User: A loop tyrosine stands out in this site on a bacterial low molecular weight protein-tyrosine-phosphatase. How does my 93-residue minibinder meet it?

Target: MKIAFICLGNICRSPMAEFVMKDMTNKHIINSFATSAYHIGEDMHKGTKELLIKNNIKCDNFICRQISLEDVKYHDIIFALDDEILNTLQNRFQEHKNKIQSFCTYCNLGYKNVPDPWYSGNFEEVYMIIKHSCKNILKAIDEENINCN

Starting binder: GGLEEMLWILRDFRALLNYFKKLERYAEERGLTEEARAVRRGKRFIRREWRRAQRLYRRYGGNVSEKDKEELFDAIREIKRELVALEDRLPFQ

The two are predicted to dock like this:
Amino acid sequence: MKIAFICLGNICRSPMAEFVMKDMTNKHIINSFATSAYHIGEDMHKGTKELLIKNNIKCDNFICRQISLEDVKYHDIIFALDDEILNTLQNRFQEHKNKIQSFCTYCNLGYKNVPDPWYSGNFEEVYMIIKHSCKNILKAIDEENINCN
Amino acid sequence: GGLEEMLWILRDFRALLNYFKKLERYAEERGLTEEARAVRRGKRFIRREWRRAQRLYRRYGGNVSEKDKEELFDAIREIKRELVALEDRLPFQ
Repeated sequence: MKIAFICLGNICRSPMAEFVMKDMTNKHIINSFATSAYHIGEDMHKGTKELLIKNNIKCDNFICRQISLEDVKYHDIIFALDDEILNTLQNRFQEHKNKIQSFCTYCNLGYKNVPDPWYSGNFEEVYMIIKHSCKNILKAIDEENINCN
Repeated sequence: GGLEEMLWILRDFRALLNYFKKLERYAEERGLTEEARAVRRGKRFIRREWRRAQRLYRRYGGNVSEKDKEELFDAIREIKRELVALEDRLPFQ
């Protein structure tokens, strides 16, 4: 499958999700994007990069990108990392709402939104949520239980 | 720590201001007067909060109070919500 993770800036949460899932499997195309053009061309946040390296997860050659209509059409399923991102994506890409869903549907940890570590500095908490959710997403895909329209 | 948080905040205000300057140029070049005015309001807010963050950093370094840091984070959240709203009105790429 072709899977995309989306957050506002594509420097903290969504790159972490991309590289965490890439470390779990080579069976899928996995990308991440921003809703905003604010950080286009930048590397991921230092805190995200340091956490991925600490956990022996490859994260080379990352560049922040803004999601386009072409990207939405290319991917089979698109995960928004919080409710504000979900609303933004659904308003921008109304004809493709059926492939856009909440990442936290798969958290099973009581979180409704992935916290933004840009504010808290707590990259470990975000990693725990993302790692757990990525495992559940991959399990749902393997069992053909993923909601993909 | 606290010093790293303040450096991130200061850098983000600078980057946000530079980005709003790009949005303003885009809007002005296209005669989008109401949108340009909204961007200029945002720039004034960013400059005010950035100056406040700079004063706090110069005085306290990494020892800026949690209340003051939270106020700066709230300002950045508000700026980023406005940024997304402006991007929807100005399809800037």

Model: All structures and outcomes here are computed, not measured. That tyrosine, target Tyr38, is surrounded by Asp12, Leu16 and Tyr19 from binder helix 1 and Lys80 and Leu83 from helix 3. Helix 3 also covers target Trp118 and Tyr119.

User: Is the binder's Leu83Tyr variant stronger or weaker than the start?

Model: Far weaker, by prediction. Binder Leu83 rests against target Tyr38, and with tyrosine no reliable complex emerges. A rigid ring may not fit there.

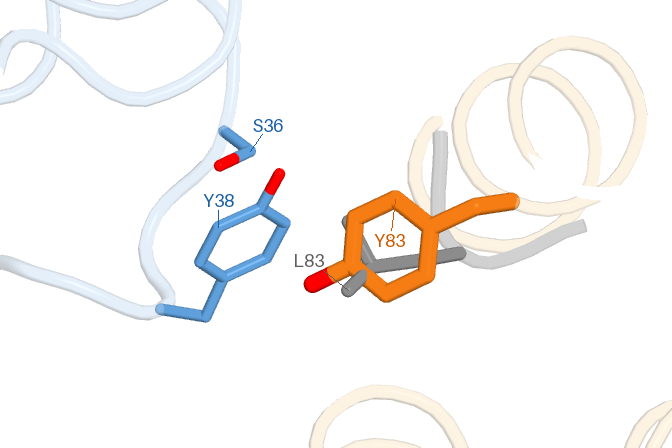
Leu83Tyr, with the old side chain gray, the new one orange, and target Ser36 and Tyr38 blue. Only one of the repeated predictions is pictured each time, with dashes for its possible hydrogen bonds; the text follows the consensus of the predictions, so the two can differ.

User: Does Glu87Ser leave affinity intact?

Model: No, predicted affinity drops sharply. From helix 3, Glu87 hydrogen-bonds to target Ser36 and the Ala37 backbone and forms a salt bridge with target Arg92. Serine is probably too short to reach them, and the variant's placement is uncertain.

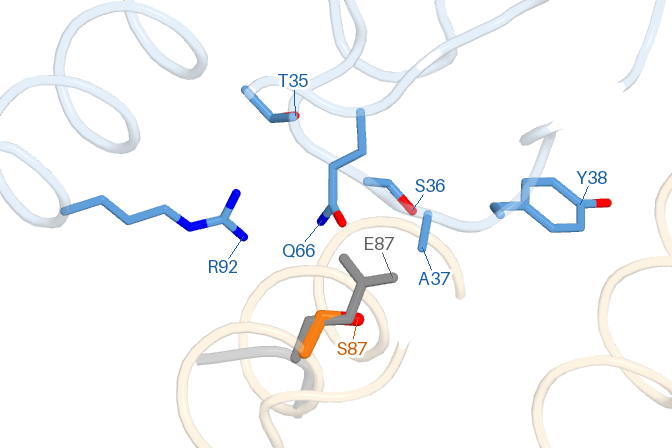
Glu87Ser laid onto the earlier pose, near target Ser36, Ala37 and Arg92.

User: Is Leu83Phe a help, a hindrance, or neither?

Model: A large predicted hindrance. Leucine's contact with target Tyr38 again gives way to no dependable pose, suggesting that the ring, rather than tyrosine's hydroxyl, is the trouble.

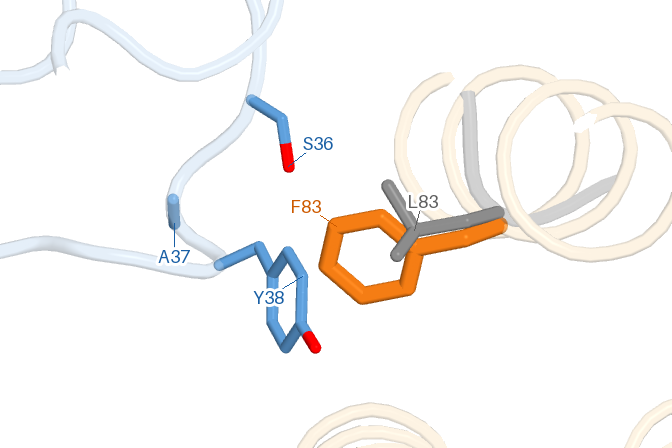
Leu83Phe laid onto the earlier pose, near target Ser36, Ala37 and Tyr38.

User: Does Ala15Arg make a stronger or weaker binder?

Model: Stronger in the prediction, so it becomes the best design so far. Ala15, on helix 1, only grazes target Tyr38. Arginine lies against that ring, hydrogen-bonds to target His39 and pairs with target Glu42, so both length and charge seem useful. Elsewhere, binder Arg81 gains packing against target Glu84, while binder Glu87 loses its bridge to target Arg92.

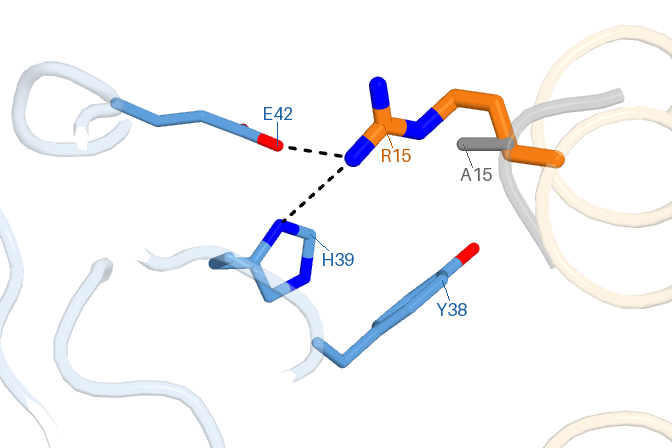
Ala15Arg with target Tyr38, His39 and Glu42.

User: With Arg15 carried forward, does affinity survive Arg81Glu?

Model: No, computed affinity falls. This helix 3 position still touches target Glu84, but a salt bridge becomes two neighbouring negative charges, which presumably repel. A backbone hydrogen bond between binder Asp12 and target Tyr38 also goes.

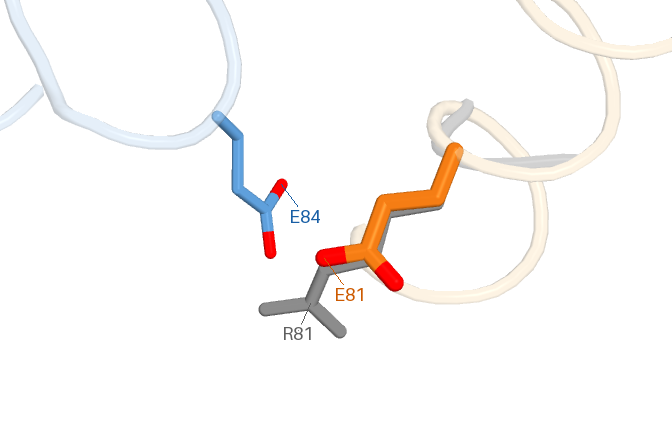
Arg81Glu with target Glu84.

User: What is your verdict on Glu4Phe?

Model: Neither help nor hindrance to predicted binding, so Glu4 stays. Neither side chain keeps a lasting contact with the target from this spot on helix 1. The backbone hydrogen bond between binder Asp12 and target Tyr38 disappears here too, without evident cost.

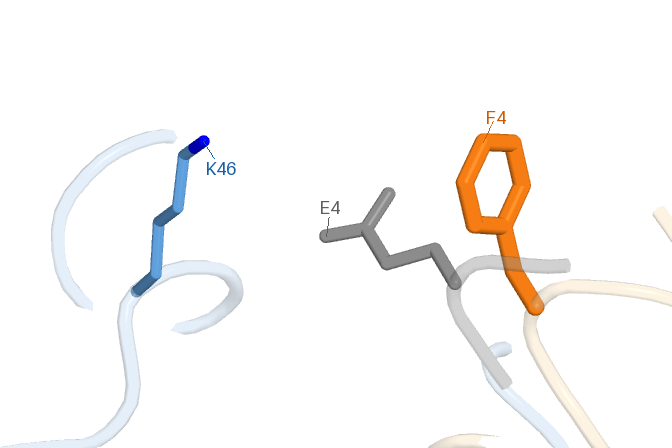
Glu4Phe with target Lys46.

User: Is Arg15Trp stronger or weaker than the best design so far?

Model: Much weaker, as modelled. Arginine engages target Tyr38, His39 and Glu42, whereas the tryptophan variant finds no convincing pose. A broad, neutral ring cannot form the salt bridge and may crowd the loop.

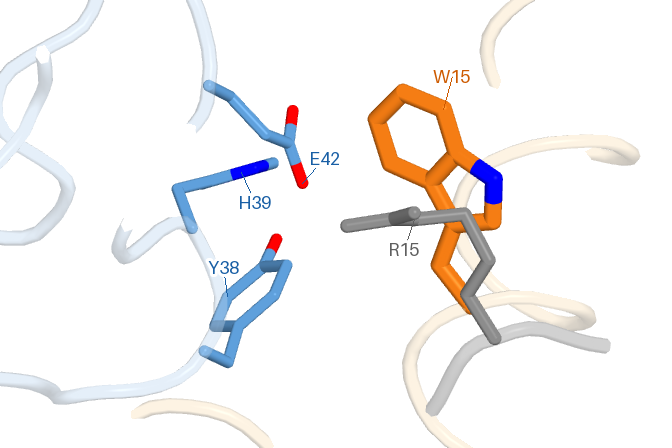
Arg15Trp with target Tyr38, His39 and Glu42.

User: Does Asp12Glu leave affinity unchanged?

Model: No, predicted affinity actually increases, and the mutation is kept. On helix 1, glutamate still hydrogen-bonds to target Tyr38 and touches target Trp118, but trades the backbone hydrogen bond for packing against Tyr38. Its extra methylene plausibly lets it reach both rings. Binder Ile76 also picks up contact with target Tyr119.

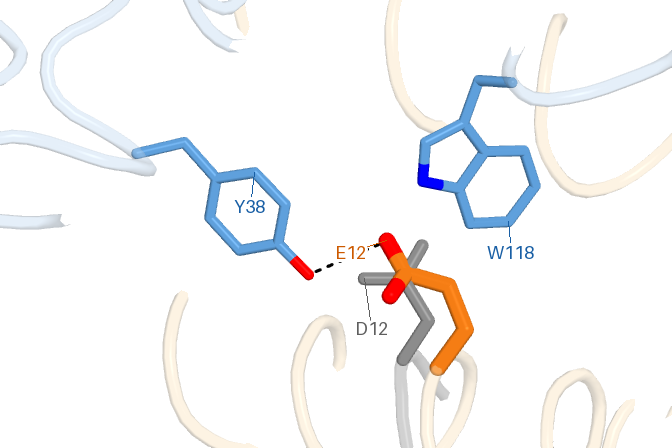
Asp12Glu with target Tyr38 and Trp118.

User: Does Ile76Leu help, hinder, or do neither?

Model: It greatly hinders predicted binding. From helix 3, isoleucine sits against target Trp118 and Tyr119, while leucine holds neither steadily. Binder Glu12 also stops packing against target Tyr38. The two side chains are the same size, so where they branch appears to matter.

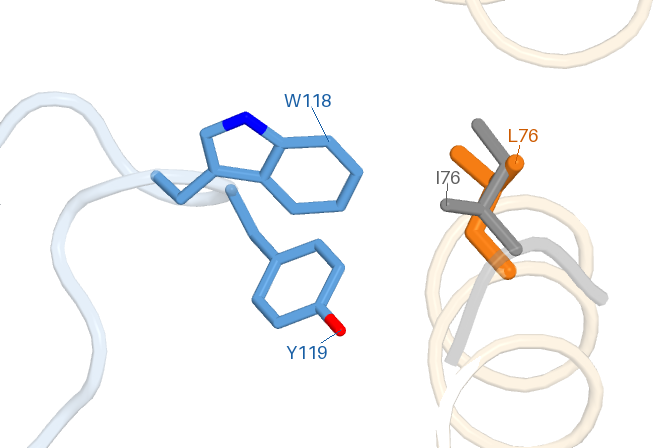
Ile76Leu with target Trp118 and Tyr119.

User: Is the Asp88Gly variant stronger or weaker?

Model: Neither: it is predicted to be about on par, and Asp88 stays. Glycine gives up a salt bridge from helix 3 to target Arg92, scarcely brushing that residue, and binder Ile76 loses target Tyr119. The bridge therefore looks dispensable.

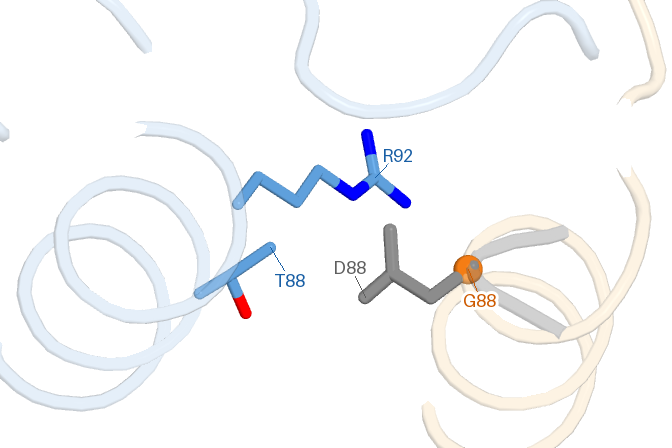
Asp88Gly with target Thr88 and Arg92.

User: Is affinity intact after Leu16Phe?

Model: No, modelled affinity falls steeply. Phenylalanine still meets target Tyr38 from helix 1, but binder Glu12 loses its packing against that ring, binder Arg15 its hydrogen bond to target His39, and binder Phe73 its contact with target Trp118. The added bulk may push the surfaces out of register.

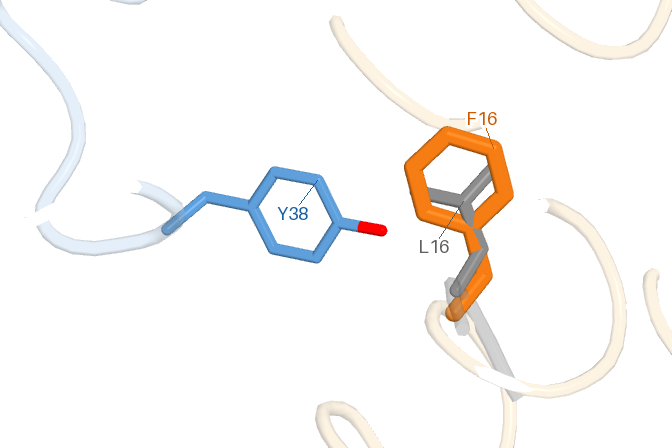
Leu16Phe with target Tyr38.

User: How do you judge Tyr19Trp: help, hindrance, or neither?

Model: A hindrance, the prediction says. Either ring on helix 1 lies against target Ala37 and Tyr38, so the contacts do not explain this round.

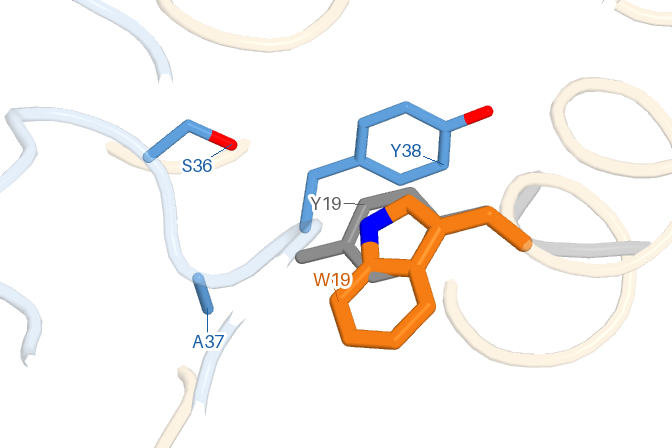
Tyr19Trp with target Ser36, Ala37 and Tyr38.

User: Does Arg77Tyr strengthen or weaken binding?

Model: It is expected to weaken it greatly. Arg77, on helix 3, leans on target Tyr119, and the variant cannot be placed with confidence. A flexible chain may settle against that ring in a way a stiff one cannot.

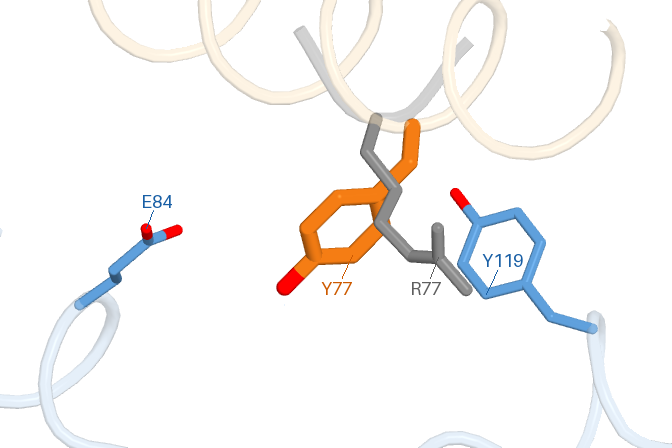
Arg77Tyr with target Glu84 and Tyr119.

User: Does Trp8Lys leave affinity where it is?

Model: No, predicted affinity rises by a wide margin, making this the best design so far. Tryptophan on helix 1 touches target His45. Lysine instead runs along target Trp118 and hydrogen-bonds to its backbone. A slender hydrocarbon chain ending in a hydrogen-bond donor seems suited to doing both.

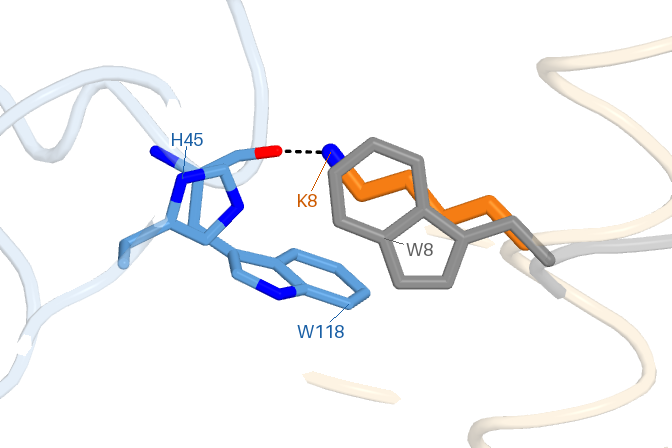
Trp8Lys with target His45 and Trp118.

User: With Lys8 in place, what is the verdict on Leu83Met?

Model: Predicted binding is about the same, so Leu83 remains. Methionine keeps the contact with target Tyr38, though binder Arg15 loses a hydrogen bond to that residue. A flexible, nonpolar chain apparently fits where the aromatic rings of earlier rounds do not.

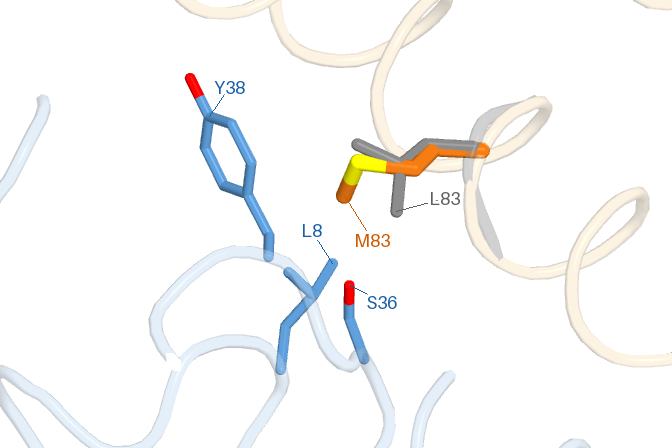
Leu83Met with target Leu8, Ser36 and Tyr38.

User: Is Lys8Phe stronger or weaker than the best design so far?

Model: Weaker, as computed. Phenylalanine still touches target Trp118 but has no side-chain donor for its backbone, which suggests that lysine's hydrogen bond contributes.

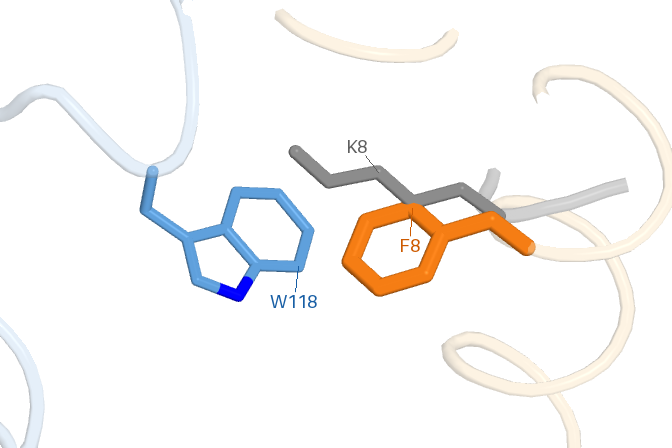
Lys8Phe with target Trp118.

User: Does Leu16Pro preserve affinity?

Model: No, expected affinity plunges. Leucine nestles against target Tyr38, while proline yields no trustworthy complex. Lacking a backbone amide hydrogen, it probably distorts helix 1 amid the residues that hold Tyr38.

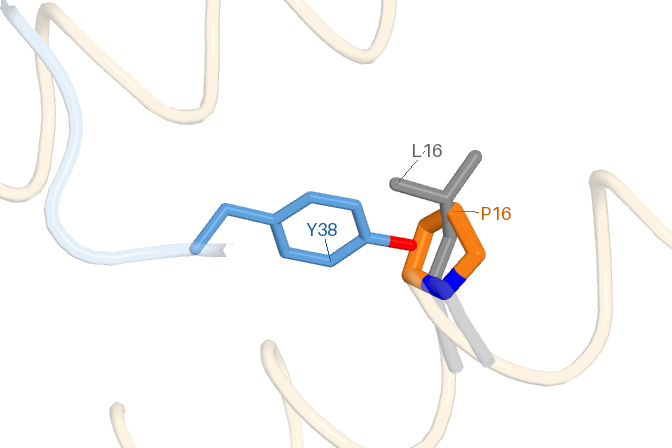
Leu16Pro with target Tyr38.

User: Would you call Glu87His a help, a hindrance, or neither?

Model: A major hindrance to predicted binding. Histidine touches target Ser36 and Ala37 and keeps the hydrogen bond to the Ala37 backbone, but loses the one to Ser36. Taken with the serine result, this points to a need for a carboxylate that reaches both partners.

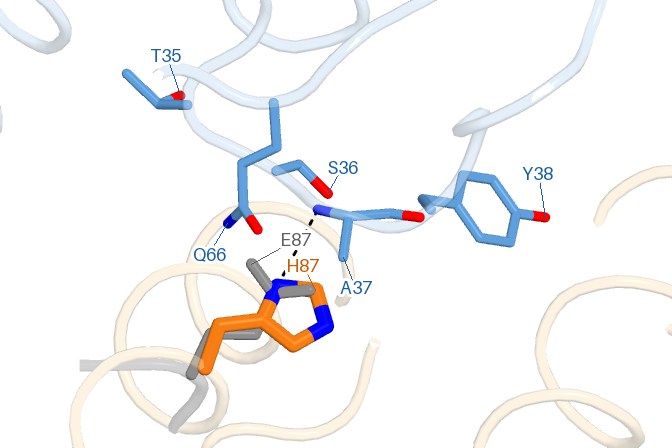
Glu87His with target Thr35, Ser36, Ala37, Tyr38 and Gln66.

User: Which design ranks highest overall?

Model: The one combining Trp8Lys, Asp12Glu and Ala15Arg, all on helix 1. It is predicted to bind far better than the start, with a confidently modelled interface.

Final binder: GGLEEMLKILREFRRLLNYFKKLERYAEERGLTEEARAVRRGKRFIRREWRRAQRLYRRYGGNVSEKDKEELFDAIREIKRELVALEDRLPFQ

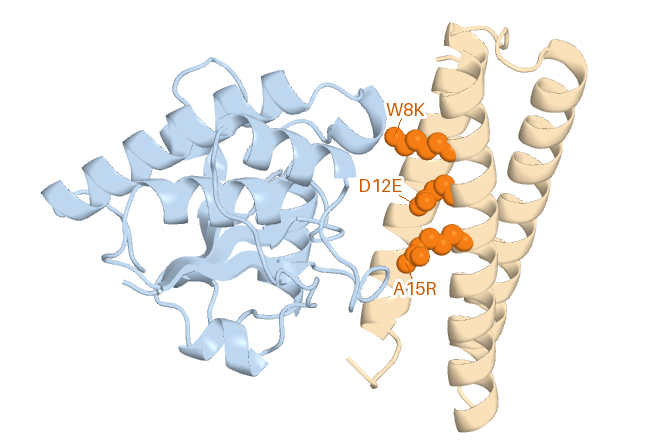
The whole final complex, with the target pale blue, the binder pale orange, and binder Lys8, Glu12 and Arg15 as orange spheres.

User: What does this target want from a binder?

Model: The predictions favor a close fit around two aromatic patches. Target Tyr38 is enclosed by binder Glu12, Arg15, Leu16, Tyr19 and Leu83, with methionine tolerated at 83. Target Trp118 and Tyr119 are covered between them by binder Phe73, beta-branched Ile76 and flexible Arg77, although no mutation tests Phe73.

They also favor long polar side chains that both pack and bond: binder Lys8 to the backbone of target Trp118, Glu12 to target Tyr38, Arg15 to target Tyr38 and Glu42, Arg81 to target Glu84, and Glu87 to target Ser36 and Ala37. Binder positions 4 and 88 seem more forgiving, on one mutation each.

On the binder, the predictions argue against aromatic rings at 8, 15, 16, 77 and 83, tryptophan at 19, leucine at 76, proline at 16, a negative charge at 81, and giving up the carboxylate at 87.